# A nanobody against the loops of a hexapeptide-repeat transferase

The target was a hexapeptide-repeat transferase from Paenibacillus, possibly a single domain of the protein: MSESGTFIGNNNTIGHGAILHNCMIGNDNVIGMNAVVLDGTTIENENVIAAGSVITGNSKITNRQLVAGSPGQVKKELSGNSLWWVQESSKQYLKLVERYDNQYKYTSALKS

The starting binder was a nanobody: EVQLVESGGGLVQAGGSLRLSCVASGITISDRLMAWYRQPPGNERDWVATIRGDQTLYADSVKGRFTVSRDNAKNTLYLQMNSLEPEDTATYYCWDGNTDIWGQGTLVTVSS

Predicted starting complex, target first:
């Protein structure tokens, strides 16, 4: 059997040091720096996974949730201004990374 | 040689249904990471739905209307599309995540 891979949809922002292993991630999510997302987890759309969170295996995170902690737990549903930030953050984060890329030697991993 | 061949596209009125098929050869689709994408006329290819094992993930624009599934005996991936809207008009592609192989596409046109 071939190794299962990680699936990542469009417009996600993935912070430095995040580990995404054998999980499926939809669109417009923010995965915080040093967050860990483990095997079998599905993350739908427009979620924020706070920096340093550990999303244990086989978790199901639906849409528009703020998730934090180790183990990761849904803290609240995103709405209003916070939802706007999720929808725009991948664009803004990508622009920031491109501006500082030479200084920090970032790769295009955040675009994949 | 690995091949993915889509079929089932066509012209349908808004509110209608279609089922797309993707027949795989050269690989066995059970438990593989596979997805459907679509390319609307004049636009980039957008993610639609992903399946791996029993887990599925959907873009917000199709959630609740589309269902991805597979028939291991026929080595075929399906996309059941219900409540079709003119915005669903696109060429639909099957994708295998392990080999990064795409099908040729099948055109779906949804008339108002």

Residues are numbered sequentially along each chain, without an antibody numbering scheme. The structures and binding effects were all computed rather than measured, and could be mistaken.

The site lay in loops and centred on the target's hydrophobic Phe7 and Met24. The binder's Leu33, Trp47, Thr50 and Trp95 gathered around Phe7, while Thr50, Arg52, Gln55 and Leu57 of CDR2 covered Met24. At one edge, its Lys63 and Asp60 formed salt bridges with target Glu44 and Arg64, respectively. Each mutant was compared with its parent, the best design up to that point.

## The patch around target Phe7 and Met24

With L33F in CDR1 and T56V in CDR2, the binder was predicted to hold the target less avidly. Leu33 had touched only target Phe7, whereas the larger ring also reached Gly5, Thr6 and Met24. Val56 made no lasting contact, and binder Arg52 lost its hydrogen bond to the target's Asn22 backbone. Broader contact evidently did not ensure a better fit.

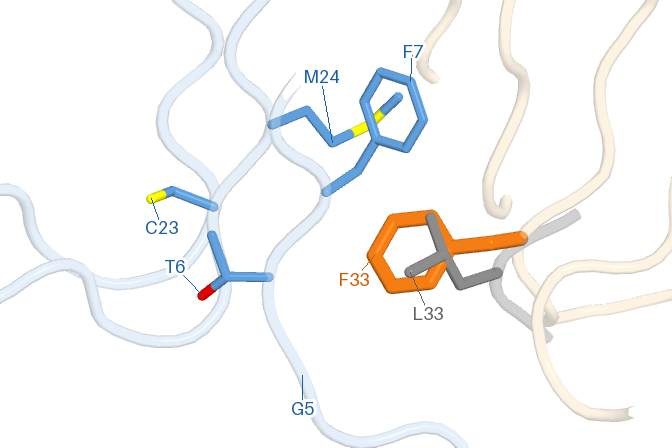
L33F near target Gly5, Thr6, Phe7 and Met24, with the old side chain gray, the new one orange and target residues blue. The close-ups each come from a single predicted structure, whose polar contacts are dashed; the text counts only contacts that most of the models share.

The modelled interaction of the R52T mutant lost much of the parent's strength. Arg52 had rested on target Met24 and hydrogen-bonded to the backbone of Gly5 and Asn22. With threonine, no reliable binding arrangement emerged. Its short, branched side chain may have been poorly placed to bond to that backbone.

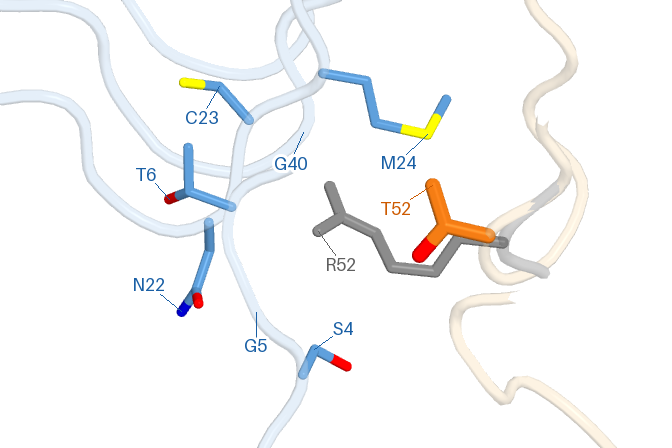
R52T laid onto the parent's pose, near target Gly5, Asn22 and Met24.

The CDR2 substitution T50V strengthened predicted binding. Valine touched target Phe7 and Met24 just as threonine had, but a methyl in place of the hydroxyl probably suited these nonpolar neighbours better. The binder's Asp46 and Trp47 gained hydrogen bonds to target Asn10 and Asn27, although its Asp60 lost the salt bridge to Arg64. This mutant became the parent.

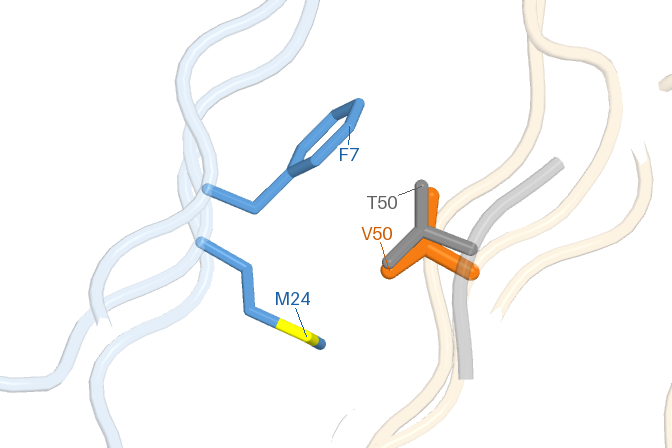
T50V beside target Phe7 and Met24.

For the L57Y mutant, predicted binding deteriorated sharply. Leu57 had lain against target Phe7, Met24, Ile25, Gly26 and Glu44. Tyrosine hydrogen-bonded to Asn45 and the Glu44 backbone but left Phe7 and Ile25. The binder shifted, and its Arg52 lost the bond to target Gly5, suggesting that the ring was too bulky for this position.

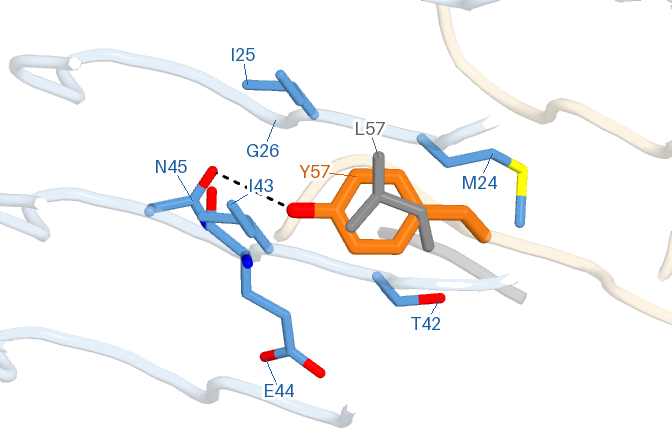
L57Y among target Met24, Ile25, Gly26, Glu44 and Asn45.

The pairing of R52S with T56L merited a look, because it improved computed binding. Serine kept the hydrogen bond to the target's Gly5 backbone while giving up Asn22, and Leu56, like threonine, only grazed the target. Binder Asp31 and Leu33 gained backbone-to-backbone bonds with target Ser4 and Glu3, respectively. A small, unbranched residue at 52 may have let CDR1 approach, though neither substitution was tested alone. Both were carried forward.

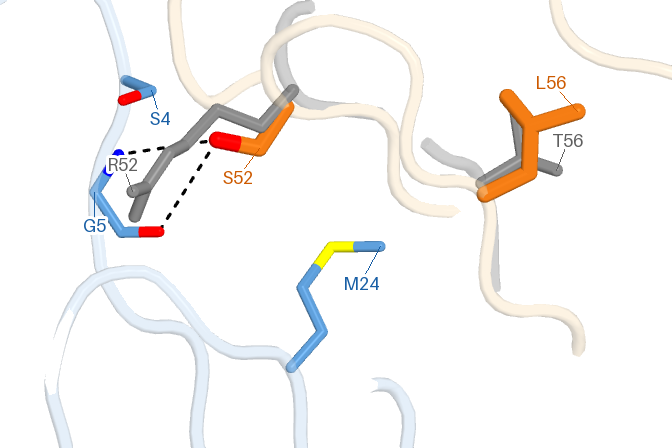
R52S and T56L near target Ser4, Gly5 and Met24, with the old binder laid onto the new pose.

Once V50T, Q55T and D100G were made, the predicted interaction was severely undermined. Binder Val50 had touched target Phe7 and Met24, Gln55 had touched Met24 and Gly40, and Asp100 in CDR3 had made no persistent contact. The mutant had no dependable pose. Restoring the hydroxyl at 50 plausibly contributed, but the effects could not be separated.

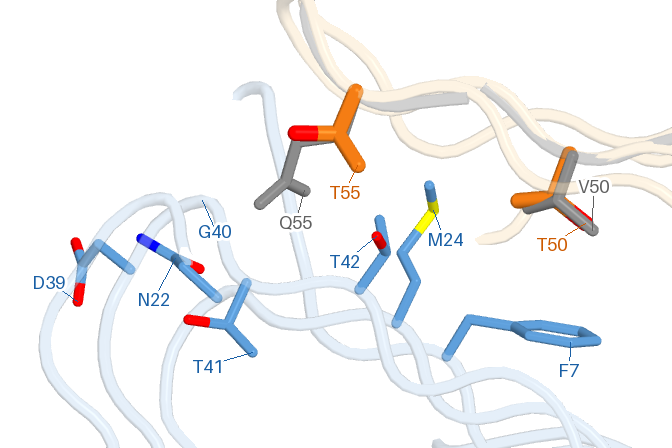
Q55T and V50T laid onto the parent's pose, near target Phe7, Met24 and Gly40.

With L57I, the binder was expected to bind less avidly. Isoleucine retained target Phe7 and Met24 but exchanged Glu44 for Thr42. The binder also lost the hydrogen bonds from Asp31 to target Ser4 and from Ser52 to Gly5. In this parent, moving a branch closer to the backbone apparently disturbed contacts some distance away.

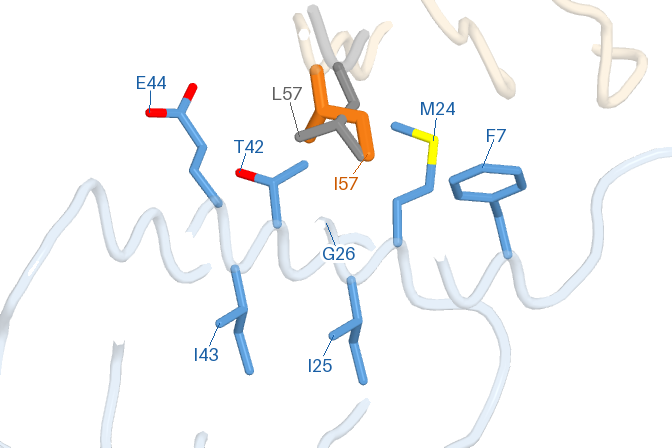
L57I among target Phe7, Met24, Thr42 and Glu44.

## CDR1 and the target's N terminus

The modelled interaction of the D31R mutant kept roughly the parent's strength. The backbone bond from Asp31 to target Ser4 gave way to glancing contact with Glu3 and Ser4. Despite the charge reversal, no salt bridge to Glu3 appeared, and the parent was retained.

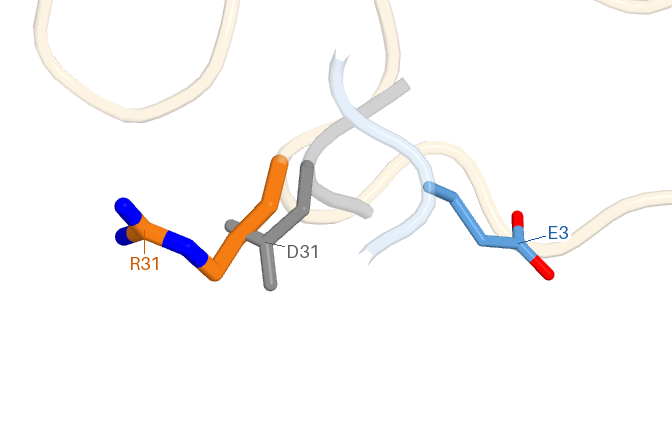
D31R beside target Glu3.

The CDR1 substitutions D31S and L33F weakened predicted binding. Ser31 lost the bond to target Ser4, while Phe33 kept the backbone bond to Glu3 and spread over Ser4 through Phe7. Binder Ser52 lost its bond to target Gly5, and Trp95 left Phe7. Since D31R had shed the Ser4 bond harmlessly, crowding by the ring was the likelier cause.

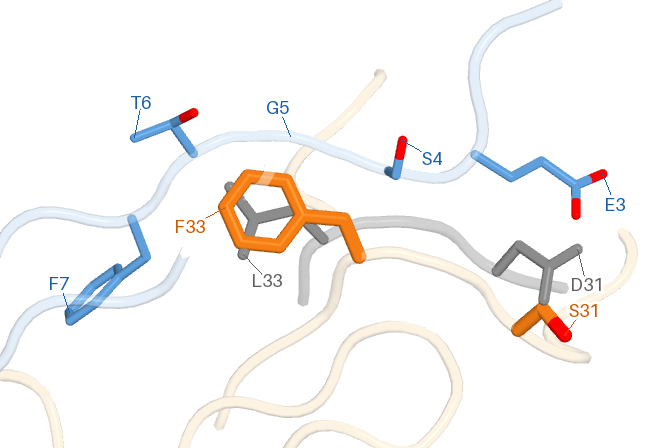
L33F and D31S along target Glu3 to Phe7.

For the mutant carrying D31N and L33E, computed binding deteriorated greatly. Asn31 merely brushed target Ser2, and Glu33 kept only the Phe7 contact, so the backbone bonds to Ser4 and Glu3 both disappeared. Binder Ser52 and Trp95 again let go of Gly5 and Phe7. A carboxylate was probably ill suited to lying against an aromatic ring near the acidic Glu3.

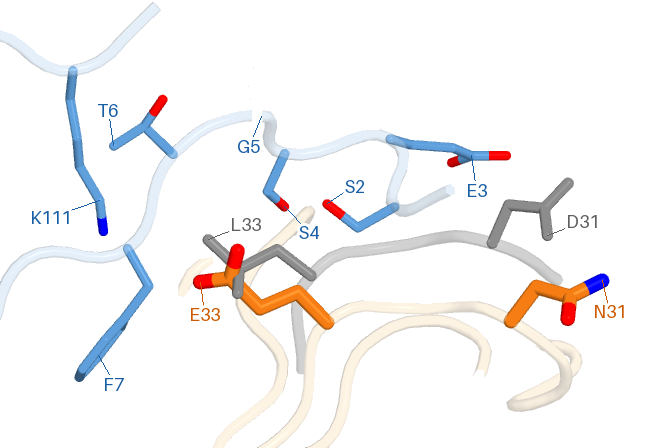
L33E and D31N near target Ser2, Glu3, Ser4 and Phe7.

## CDR2 and CDR3 across the site

The combination of S52R, L57I and G97Y merited a look, because it improved predicted binding. The binder shifted, and its restored Arg52 touched target Ser2 and hydrogen-bonded to the backbone of Glu3, Gly5 and Asn22. Ile57 added Ile25 and Thr42 to leucine's contacts. In CDR3, where glycine had made no sustained contact, Tyr97 lay on target Gly5 and bonded to the Thr6 backbone. Binder Asp31 moved its backbone bond from Ser4 to Glu3.

All three substitutions passed into the new parent. L57I had been unfavourable alone, so it was either outweighed here or better suited to the shifted pose.

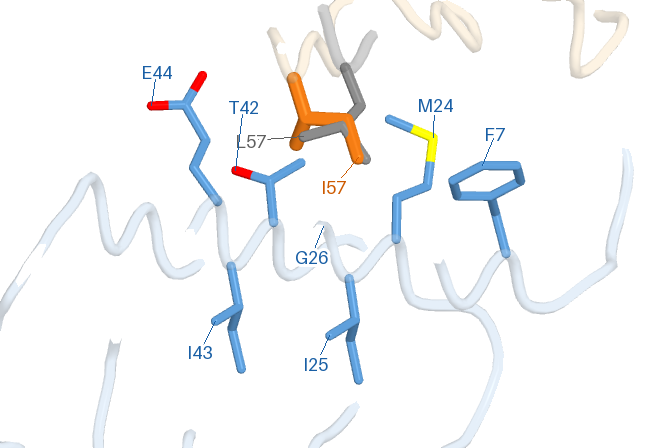
L57I among target Phe7, Met24, Ile25, Thr42 and Glu44.

Once I57E, Y58N and Y97L were made, the modelled interaction was badly undermined, and no credible pose remained. Glu57 put a negative charge where isoleucine had touched the target's hydrophobic patch and acidic Glu44. Leu97 had no hydroxyl to offer the target's Thr6 backbone. Tyr58 had bonded to target Glu44 and Asn45 through its own backbone, so its replacement was harder to judge, and no single cause was isolated.

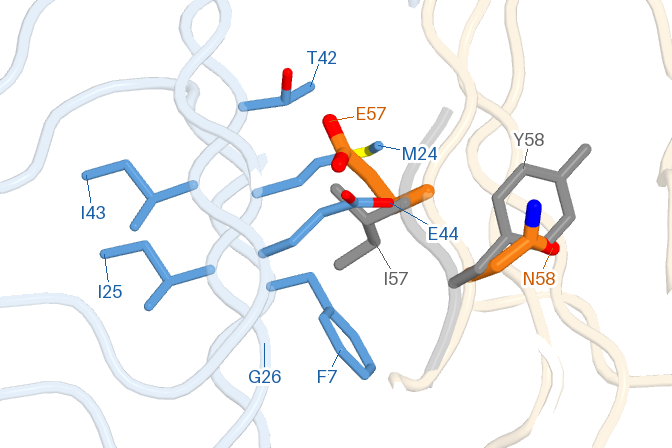
I57E and Y58N laid onto the parent's pose, near target Phe7, Met24 and Glu44.

With V50T and I57F, the binder was predicted to bind far less avidly. Both original residues had rested on target Phe7 and Met24, and the mutant could not be placed with confidence. It combined a hydroxyl at 50 with a ring at 57, both features of earlier unfavourable mutants, and either may have spoiled the fit.

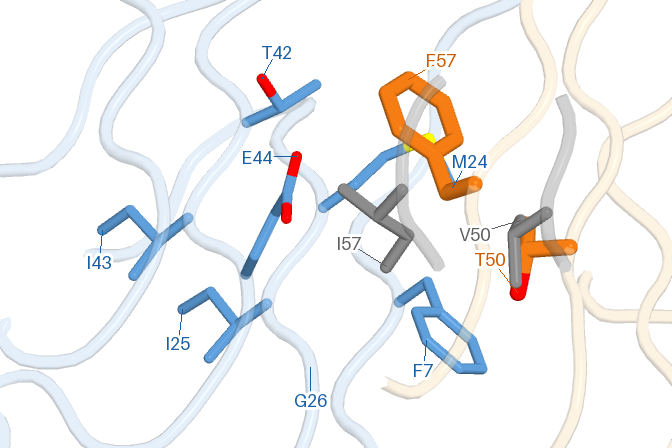
I57F and V50T near target Phe7, Met24, Ile25 and Glu44.

## The rim of the interface

The computed interaction of the mutant with D31R and T99L stayed about as strong as the parent's. Arg31, like aspartate, lay against target Met1 and Ser2 and kept the backbone bond to Glu3, which needed no particular side chain. Neither residue at binder position 99 engaged the target steadily. The substitutions were not kept.

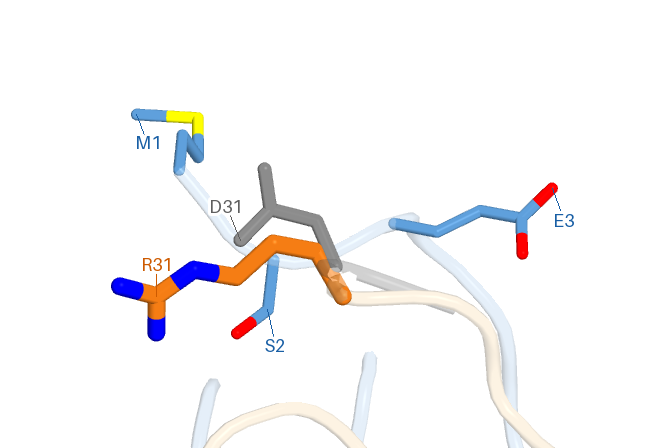
D31R beside target Met1, Ser2 and Glu3.

The CDR substitutions T28I, D31R and L56T left predicted binding essentially as it was. Binder position 28 stayed out of regular contact, Arg31 reproduced aspartate's contacts, and Thr56 skimmed target Met24, Thr42 and Glu44 as leucine had. Binder Leu33 lost its bond to target Glu3 but gained contact with Gly5. The parent stood.

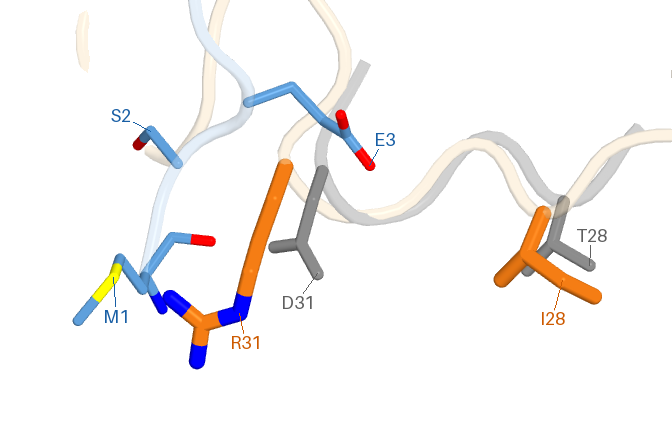
D31R and T28I, with target Met1, Ser2 and Glu3.

For the D100E mutant, predicted binding persisted with little change. Neither acid made lasting contact with the target, so lengthening this CDR3 side chain presumably had nothing to act on. It was not adopted.

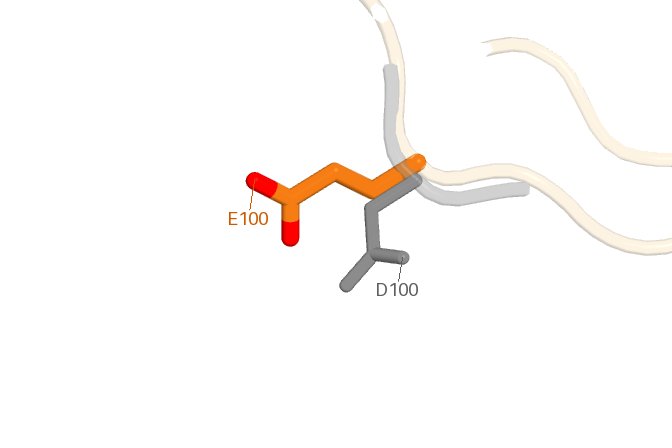
D100E, with no target residue close enough to be drawn.

The reversion Y97G merited a look, because it impaired modelled binding. Glycine lost the contact with target Gly5 and the hydrogen bond to the Thr6 backbone. Binder Leu33 and Arg52 also lost their bonds to Glu3. This single substitution showed that Tyr97 contributed in its own right, perhaps partly by steadying the target's N terminus, and tyrosine was retained.

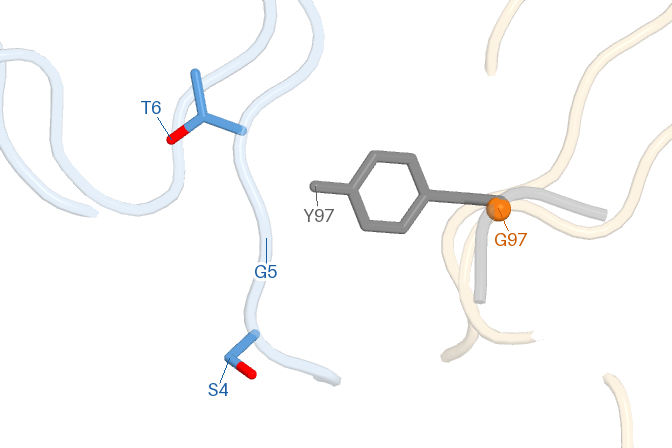
Y97G beside target Ser4, Gly5 and Thr6.

## What the target asked of a binder

The best design carried T50V, T56L, L57I and G97Y, with Arg52 as at the start. It had a confidently modelled interface and far better predicted binding than the starting nanobody.

Its sequence was: EVQLVESGGGLVQAGGSLRLSCVASGITISDRLMAWYRQPPGNERDWVAVIRGDQLIYADSVKGRFTVSRDNAKNTLYLQMNSLEPEDTATYYCWDYNTDIWGQGTLVTVSS

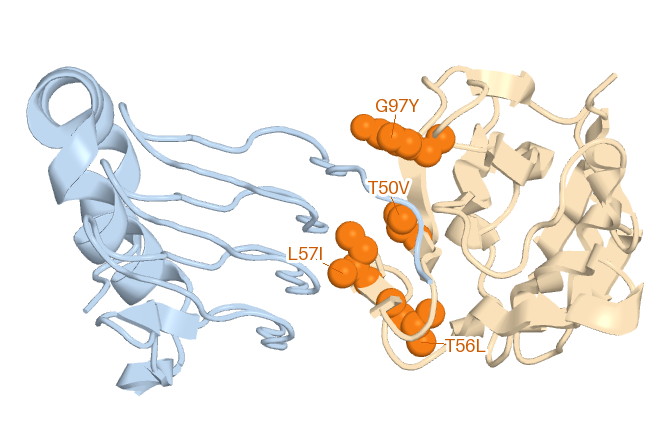
The final complex, with the target pale blue, the binder pale orange and side chains that differ from the start as orange spheres.

The predictions favoured aliphatic side chains over target Phe7 and Met24: leucine at binder position 33, valine at 50, and leucine or isoleucine at 57, depending on the surrounding residues. Binder Trp47, Trp95 and Gln55 completed this cover, and Lys63 paired with target Glu44, though none of these was varied alone.

Along the target's N terminus, the predictions favoured side chains that could hydrogen-bond to exposed backbone. Tyr97 served Thr6, while position 52 served Gly5, with arginine in the final design and serine in an earlier one. Binder positions 28, 31, 56, 99 and 100 tolerated at least some change.

The features to avoid, by these predictions, were threonine at 50 or 52, glycine at 97, and aromatic rings or glutamate at 33 or 57, although several were seen only alongside other substitutions. Added contacts tended not to help when the binder lost its hydrogen bonds to the target's backbone in making them.